# Designing a minibinder against a dynein motor region protein

The target is the eukaryotic dynein heavy chain hydrolytic ATP-binding dynein motor region domain-containing protein.

Target sequence: MGLNGRLVITPLTSRIYLTLTQALSMHLGGALTGPAGAGKTETIKDLAKAFGLFCVVTHCTEDMDTITLGKMISGLAKCGFWGCFDGFNRVDASVLSVVSSQIQAIRNALTLHFKMFQFEGQQIGLDDHMGIFITMNPREERRPELPESVKVFFRPVVVVTPDVQQICEIVLFSQGFLKAKVNLYCHF

Starting binder: LSRLRLKFYFKNDPEGIRGAERALREVERELASSRYSVRVRVVPADDLPDYPAAAVVIEAKERPMSQEEAQSILNRANRISKKNGGLTVNVVR

A model of the two together, with the target as the first chain:
């Protein structure tokens, strides 16, 4: 028994997965908002693992520049990996403006089913399994909200803490229903 | 691919509106040919509130466009948009 890399499957987790899967089919990414420890990054990594895809986690800082982010994003596009950008609201707005044009270019290429496309003046390959996800902590104060030109590329999701799930597990285990309820939600 | 549908976005201020007018004229002039017809339609700006949008439909006349042709048109549309102060164009399904 280990807590490594796995969330307890609940009705909330299943709804998050459905929402993110629908976003990917529309060539959108996911934007997970919630407090530290809510399992935002772990949710993205677990979903990627369920699809057999690799997820690269990047911790955003305010000194990230367009060159660094552009290389990471082009790598995701070439390899078909998922990228999870933790603390995306830390990135400077001028850099986010460039990132929005980068994401639009990828989205256009996905829509037209291109195998190769122009990215930052270069012809690069595109693997349509790629995905871009961002996380944000609303308690991280004094950060401006993301520009609308960036938000349009992400389906927003709010993640709650797992404390409620732990309380429900303790209450239900005495009846032997906890395992059955978890399995029921997983299989719908 | 028999048609390519693009949205152009320009800021809703006098400079952005002038840029939009220039860009749409350039799109018609540069992209319309014996090979392609070009239609322009103003659309509601409900996906980006501060950026009114114009829909441009580029339709292949005799034979479908190849992926290389579609990519060339998209690259040219993006250059026209950026030159006139617009955003990267959005390909619409």
């Amino acid at each position: 028994m280990g807590l490594n890399g796995r969330l307890v499957i609940t009705p909330l987790t299943s709804r998050i997965y459905l929402t993110l899967t629908q976003a990917l089919s529309m060539h959108l990414g996911g934007a997970l908002t919630g407090p530290a420890g809510a399992g935002k990054t772990e949710t993205i990594k677990d979903l990627a693992k369920a699809f057999g895809l690799f997820c690269v986690v990047t911790h955003c800082t305010e000194d990230m520049d367009t060159i660094t982010l552009g290389k990471m994003i082009s790598g995701l596009a070439k390899c078909g990996f998922w990228g999870c950008f933790d603390g995306f609201n830390r990135v400077d707005a001028s850099v986010l403006s460039v990132v929005s044009s980068q994401i639009q270019a990828i989205r256009n290429a996905l829509t037209l089913h291109f195998k190769m496309f122009q990215f930052e003046g270069q012809q690069i390959g595109l693997d349509d399994h790629m995905g871009i996800f961002i996380t944000m902590n609303p308690r991280e104060e004094r950060r401006p909200e993301l520009p609308e030109s960036v938000k349009v590329f992400f389906r927003p999701v709010v993640v709650v803490t797992p404390d409620v799930q732990q309380i429900c597990e303790i209450v239900l285990f005495s009846q032997g229903f906890l395992k059955a309820k978890v399995n029921l939600y997983c299989h719908f | 691919l028999s048609r390519l549908r693009l949205k152009f976005y320009f800021k809703n201020d006098p400079e952005g509106i002038r840029g939009a007018e220039r860009a749409l004229r350039e799109v018609e002039r540069e992209l319309a040919s014996s090979r392609y017809s070009v239609r322009v339609r103003v659309v509601p700006a409900d996906d980006l509130p501060d950026y009114p949008a114009a829909a441009v439909v580029i339709e292949a006349k005799e034979r479908p466009m190849s992926q290389e042709e579609a990519q060339s048109i998209l690259n040219r549309a993006n250059r026209i948009s950026k030159k006139n102060g617009g955003l990267t164009v959005n390909v619409v399904r």

All structures and binding outcomes here are predicted by computation, not measured.

## The binder's second helix and final loop

What do Gln67Val and Val91Tyr do together? Binder Gln67, in the second helix, rests against target Phe114. Binder Val91, in the final loop, touches target Asn108, Thr111 and Leu112, and its backbone hydrogen-bonds to Asn108.

Result: The design ranks far lower than the start and has no reliable predicted placement. Tyrosine may fit valine's site poorly, but either change could be responsible.

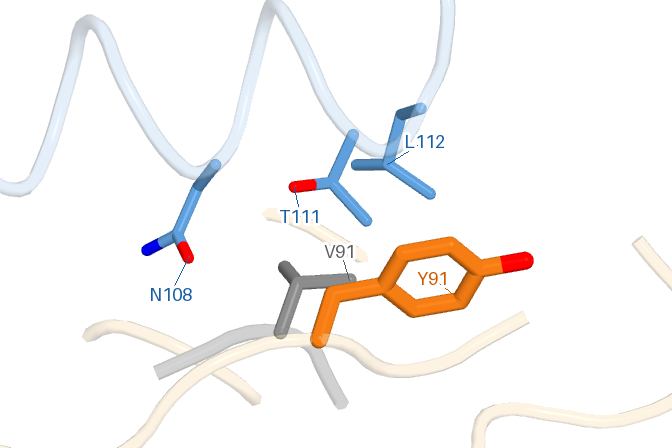
Binder Val91Tyr, with the old side chain gray, the new one orange, and target Asn108, Thr111 and Leu112 blue. Dashes in these pictures mark polar contacts in a single prediction; the discussion ignores those that don't recur across predictions.

How does the start respond to Glu21Arg, Ala70Leu and Thr88Pro? Binder Glu21, in the first helix, makes no lasting contact, while Ala70 meets target Phe114 and Thr88 meets target Gln104.

Result: This design scores below the start. Leu70 and Pro88 keep those partners, and binder Asn78 and the Val89 backbone gain hydrogen bonds to target Gln104. Contacts lost elsewhere, with target Thr111, Leu112 and Glu148, may outweigh the gains.

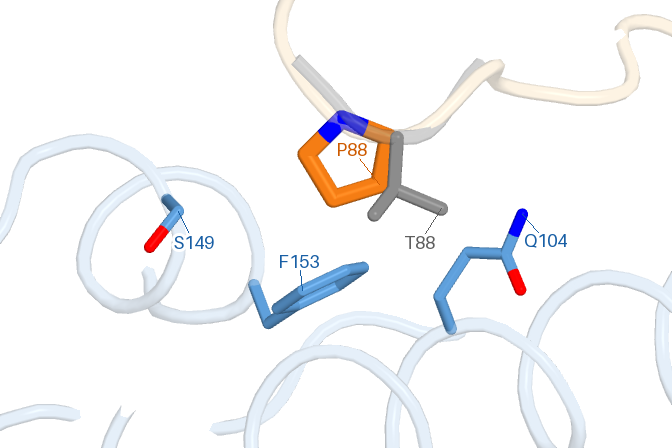
Thr88Pro near target Gln104, Ser149 and Phe153, with the old binder overlaid on the new pose.

What about Ala70Tyr with Gln71Ile? Both original residues touch target Phe114, and Gln71 also hydrogen-bonds to the target's Gln123 and Met116 backbone.

Result: The pair ranks far lower than the start, with no dependable pose. Isoleucine cannot form glutamine's side-chain hydrogen bonds and tyrosine may be too bulky, though their effects are not separated.

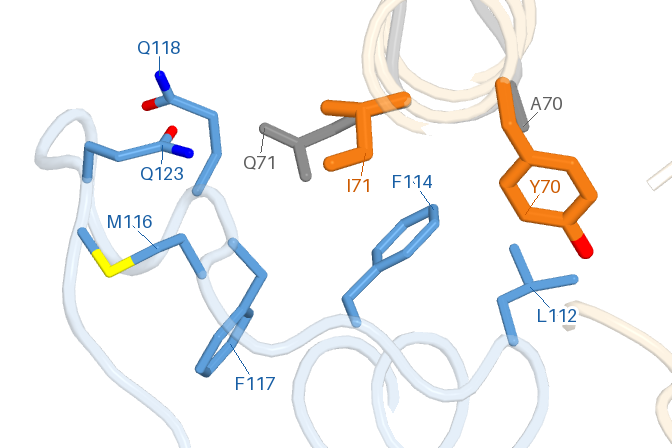
Gln71Ile and Ala70Tyr on the earlier pose, beside target Leu112, Phe114, Met116, Phe117, Gln118 and Gln123.

What does Ala70Ile do alone? Alanine offers target Phe114 just a methyl group.

Result: It ranks higher and becomes the best design so far. Ile70 still meets Phe114, and its branched, nonpolar side chain probably covers the ring better. The binder shifts: its Lys11 reaches target Glu148, and its Tyr51 hydrogen-bonds to Glu148 and touches target Val152. Some contacts from binder Leu4, Leu48 and Thr88 fade.

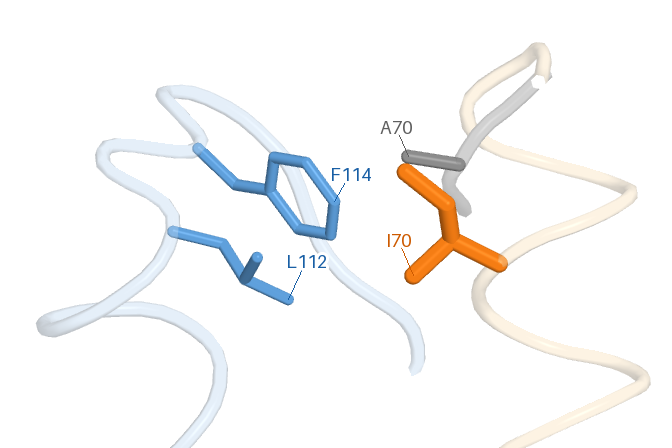
Ala70Ile beside target Leu112 and Phe114.

## Around target Glu148 and Val152

With Ile70 kept, what follows from Tyr51Ile and Leu87Lys? Binder Tyr51, in the third strand, and Leu87, in the final loop, both contact target Glu148 and Val152.

Result: The design scores far below the best design so far and cannot be placed with confidence. Lysine might pair with Glu148, but losing leucine's nonpolar surface or tyrosine's hydrogen bond plausibly costs more.

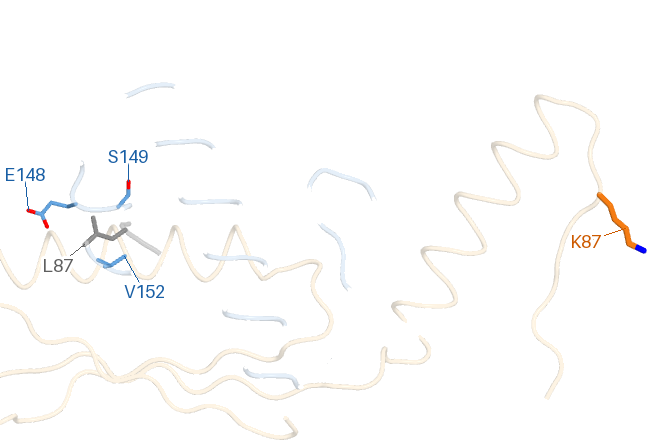
Leu87Lys on the earlier pose, near target Glu148, Ser149 and Val152.

How do Leu4Ser, Leu48Met and Val91Ala fare? Binder Leu4, in the first strand, only grazes target Leu112, and loop residue Leu48 lies against target Val152. Binder Val91 still meets target Asn108, Thr111 and Leu112.

Result: They rank far lower, and no trustworthy pose emerges. Alanine may leave valine's site underfilled, or serine may unsettle the binder's strand.

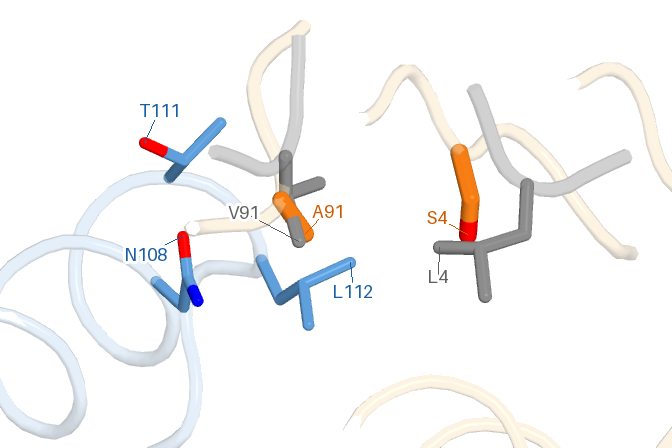
Val91Ala and Leu4Ser on the earlier pose, with target Asn108, Thr111 and Leu112.

What if Leu48Met comes with Val40Ala and Val89Pro? Binder Leu48 touches target Val152, and Val40, in the second strand, has no regular target partner. The binder's Val89 backbone hydrogen-bonds to target Gln104 and Asn108.

Result: This design scores above the best design so far, and all three changes carry forward. In a shifted pose, Met48 stays on Val152 and Pro89 keeps only the Asn108 bond. Binder Pro49 meets target Glu148 and binder Leu87 meets target Ser149, while the binder's Lys11 and Tyr51 disengage and its Asp50 approaches the similarly charged Glu148. Proline may steady the loop, but no single change can take the credit.

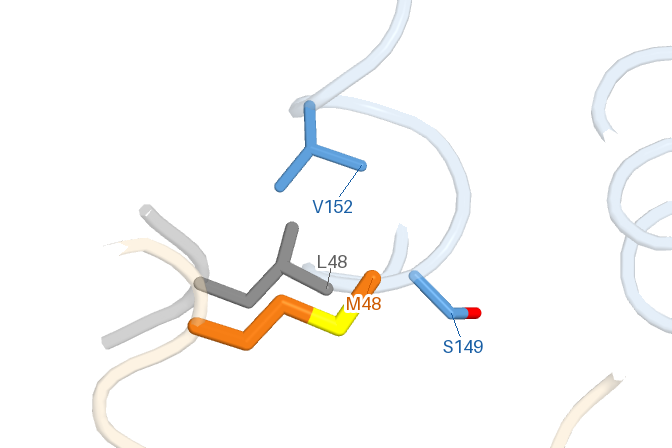
Leu48Met near target Ser149 and Val152, with the old binder overlaid on the new pose.

## Target Gln104 and the binder's third strand

What does Asn90Met do? Binder Asn90, in the final loop, lies against target Gln104 and hydrogen-bonds to it.

Result: The design ranks far lower. Met90 keeps the contact without the bond, and binder Tyr51 replaces Pro49 against target Glu148. The loss of pairing between the amides is the likely cause.

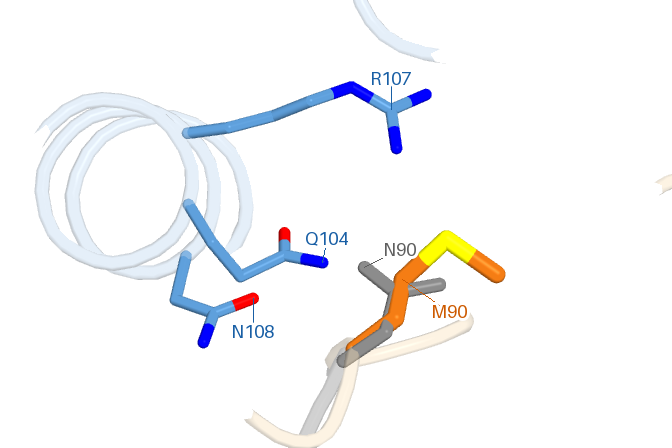
Asn90Met beside target Gln104, Arg107 and Asn108.

What happens with Pro52Val and Ala55Asp? Both positions lie in the binder's third strand, and neither consistently touches the target.

Result: The pair ranks higher, giving a new best design so far. Neither new residue settles against the target, but binder Asp50 no longer sits close to target Glu148. Reduced repulsion or a more regular strand might help, though direct contacts do not explain the gain.

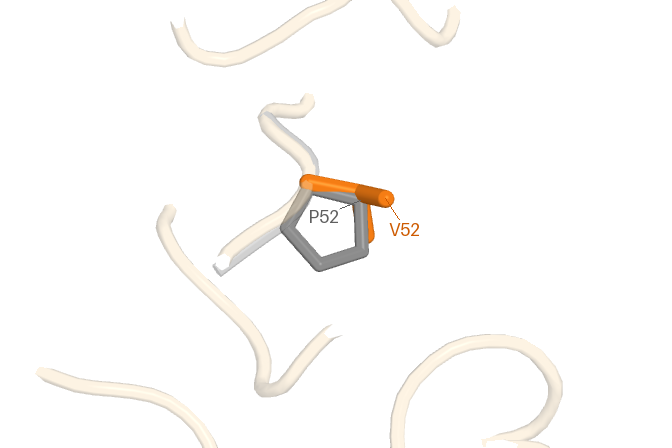
Pro52Val, with no target residue near enough to draw.

With those changes kept, how do Thr88His and Asn90Tyr compare? Binder Thr88 touches target Ser101 and Gln104 and hydrogen-bonds to the serine, while binder Asn90 bonds to the glutamine.

Result: They score far below the best design so far. His88 keeps the contacts without the bond, and Tyr90 leaves Gln104 for target Val152 and Phe153. Binder Gln71 and Lys82 lose bonds to the target's Gln118 backbone and Ser101, respectively. A new backbone bond from binder Pro89 to Gln104 apparently cannot compensate.

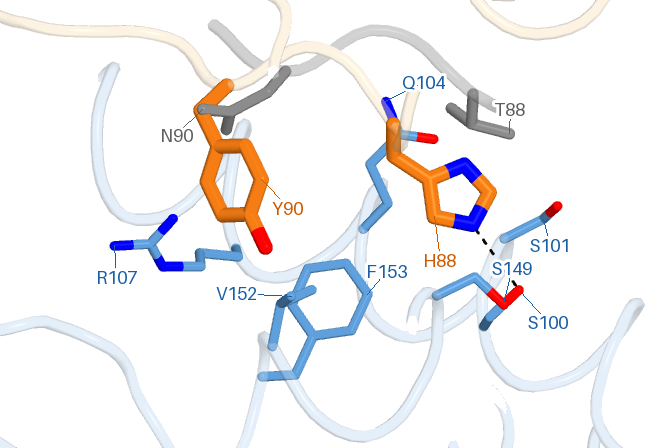
Asn90Tyr and Thr88His among target Ser100, Ser101, Gln104, Arg107, Ser149, Val152 and Phe153.

## The target surface from Gln104 to Met116

What does Gln67Val do by itself? Binder Gln67 now both leans on target Phe114 and hydrogen-bonds to the target's Met116 backbone.

Result: It ranks far lower, leaving the binder's placement uncertain. Valine is shorter and has no amide, so it probably cannot reach the ring as well and cannot replace the bond.

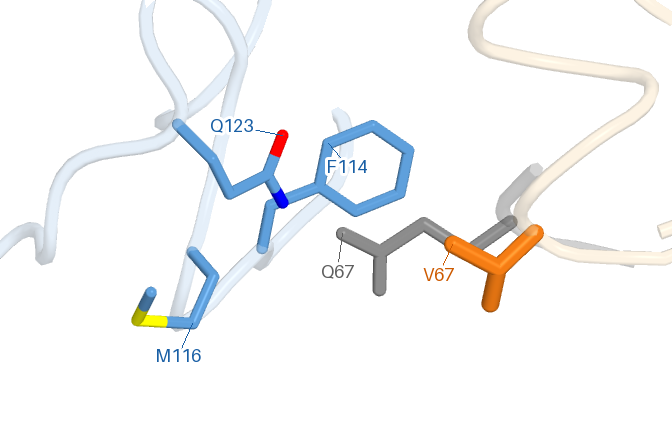
Gln67Val on the earlier pose, near target Phe114, Met116 and Gln123.

And Val91His alone? Binder Val91 nestles against target Asn108 and Leu112, with its backbone bonded to Asn108.

Result: This design scores far below the best design so far, without a reliable pose. Histidine retains the backbone groups, which suggests that its larger, more polar ring is the problem.

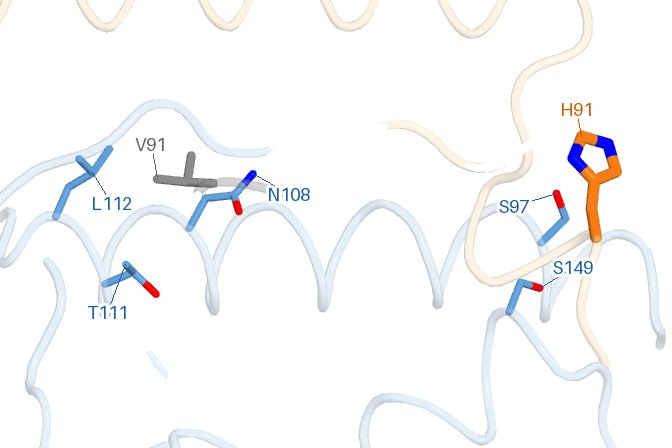
Val91His on the earlier pose, with target Ser97, Asn108, Thr111, Leu112 and Ser149.

What comes of combining Asn90Asp and Val91Gln? The original binder residues hydrogen-bond to target Gln104 and Asn108, respectively, and valine also touches target Leu112.

Result: The combination ranks far lower, and the prediction yields no convincing complex. Aspartate lacks asparagine's side-chain hydrogen-bond donor, and glutamine brings polarity beside a leucine. Either could explain the drop.

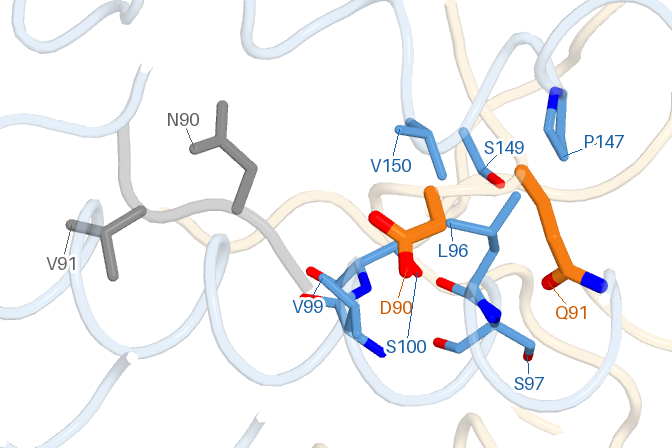
Asn90Asp and Val91Gln on the earlier pose, with target Leu96, Ser97, Val99, Ser100, Pro147, Ser149 and Val150.

How does Asn90Leu fare? Leucine is close in shape to the asparagine that hydrogen-bonds to target Gln104.

Result: It scores far below the best design so far. Leu90 touches Gln104 without bonding, and binder Thr88 loses its close packing with target Ser101. As with methionine, nonpolar contact seems a poor substitute for the amide.

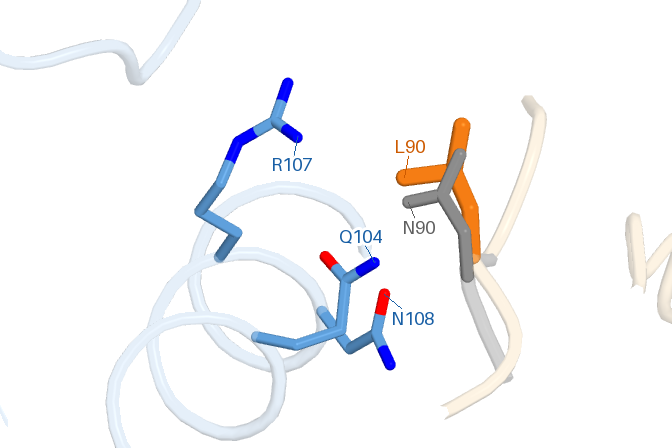
Asn90Leu beside target Gln104, Arg107 and Asn108.

What do Met48Leu and Gln67Glu do together? Binder Met48 touches target Val152, and binder Gln67 engages the target's Phe114 and Met116 backbone.

Result: The design ranks far lower and has no dependable placement. Earlier designs dock with Leu48, so suspicion falls on glutamate, which adds charge and lacks glutamine's donor group. That change is not tested alone.

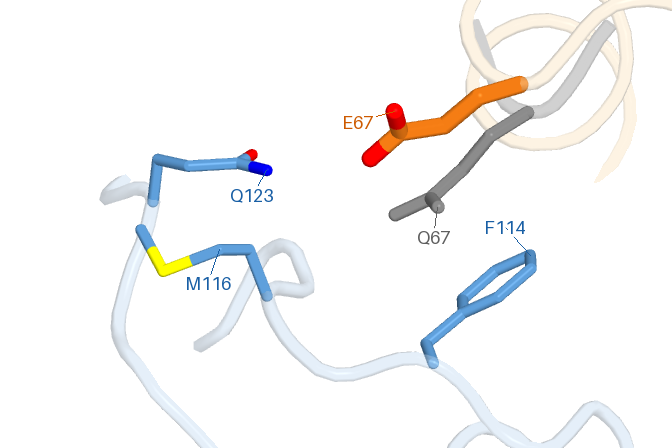
Gln67Glu on the earlier pose, near target Phe114, Met116 and Gln123.

## The whole interface

The best design overall carries Val40Ala, Leu48Met, Pro52Val, Ala55Asp, Ala70Ile and Val89Pro. It ranks far higher than the start, and its interface is predicted with confidence.

Final binder: LSRLRLKFYFKNDPEGIRGAERALREVERELASSRYSVRARVVPADDMPDYVAADVVIEAKERPMSQEEIQSILNRANRISKKNGGLTPNVVR

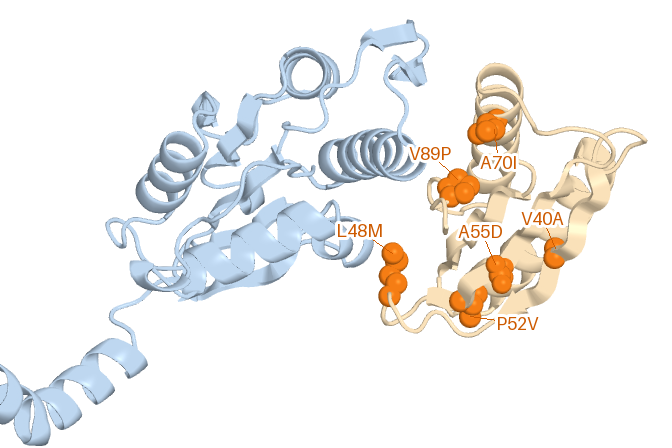
The final complex, with the target pale blue, the binder pale orange, and side chains that differ from the start as orange spheres.

Around target Phe114, the predictions favor glutamine at binder position 67, bonding to the target's Met116 backbone, and nonpolar isoleucine at 70, the only improvement isolated as a single change. Binder Gln71 adds a bond to the target's Gln118 backbone.

Along the target helix, they favor the amide of binder Asn90 facing target Gln104, and compact, nonpolar Val91 against target Asn108 and Leu112. Binder Thr88 and Lys82 bond to target Ser101, and the binder backbone at 89 and 91 bonds to Asn108. Nonpolar binder residues Met48, Pro49 and Leu87 cover target Val152, Glu148 and Ser149, respectively, although none is varied alone.

The predictions argue against giving up the amides at binder positions 67 and 90, or placing a larger, polar residue at 91. More tentatively, they disfavor shrinking Val91 or leaving a negative charge beside target Glu148.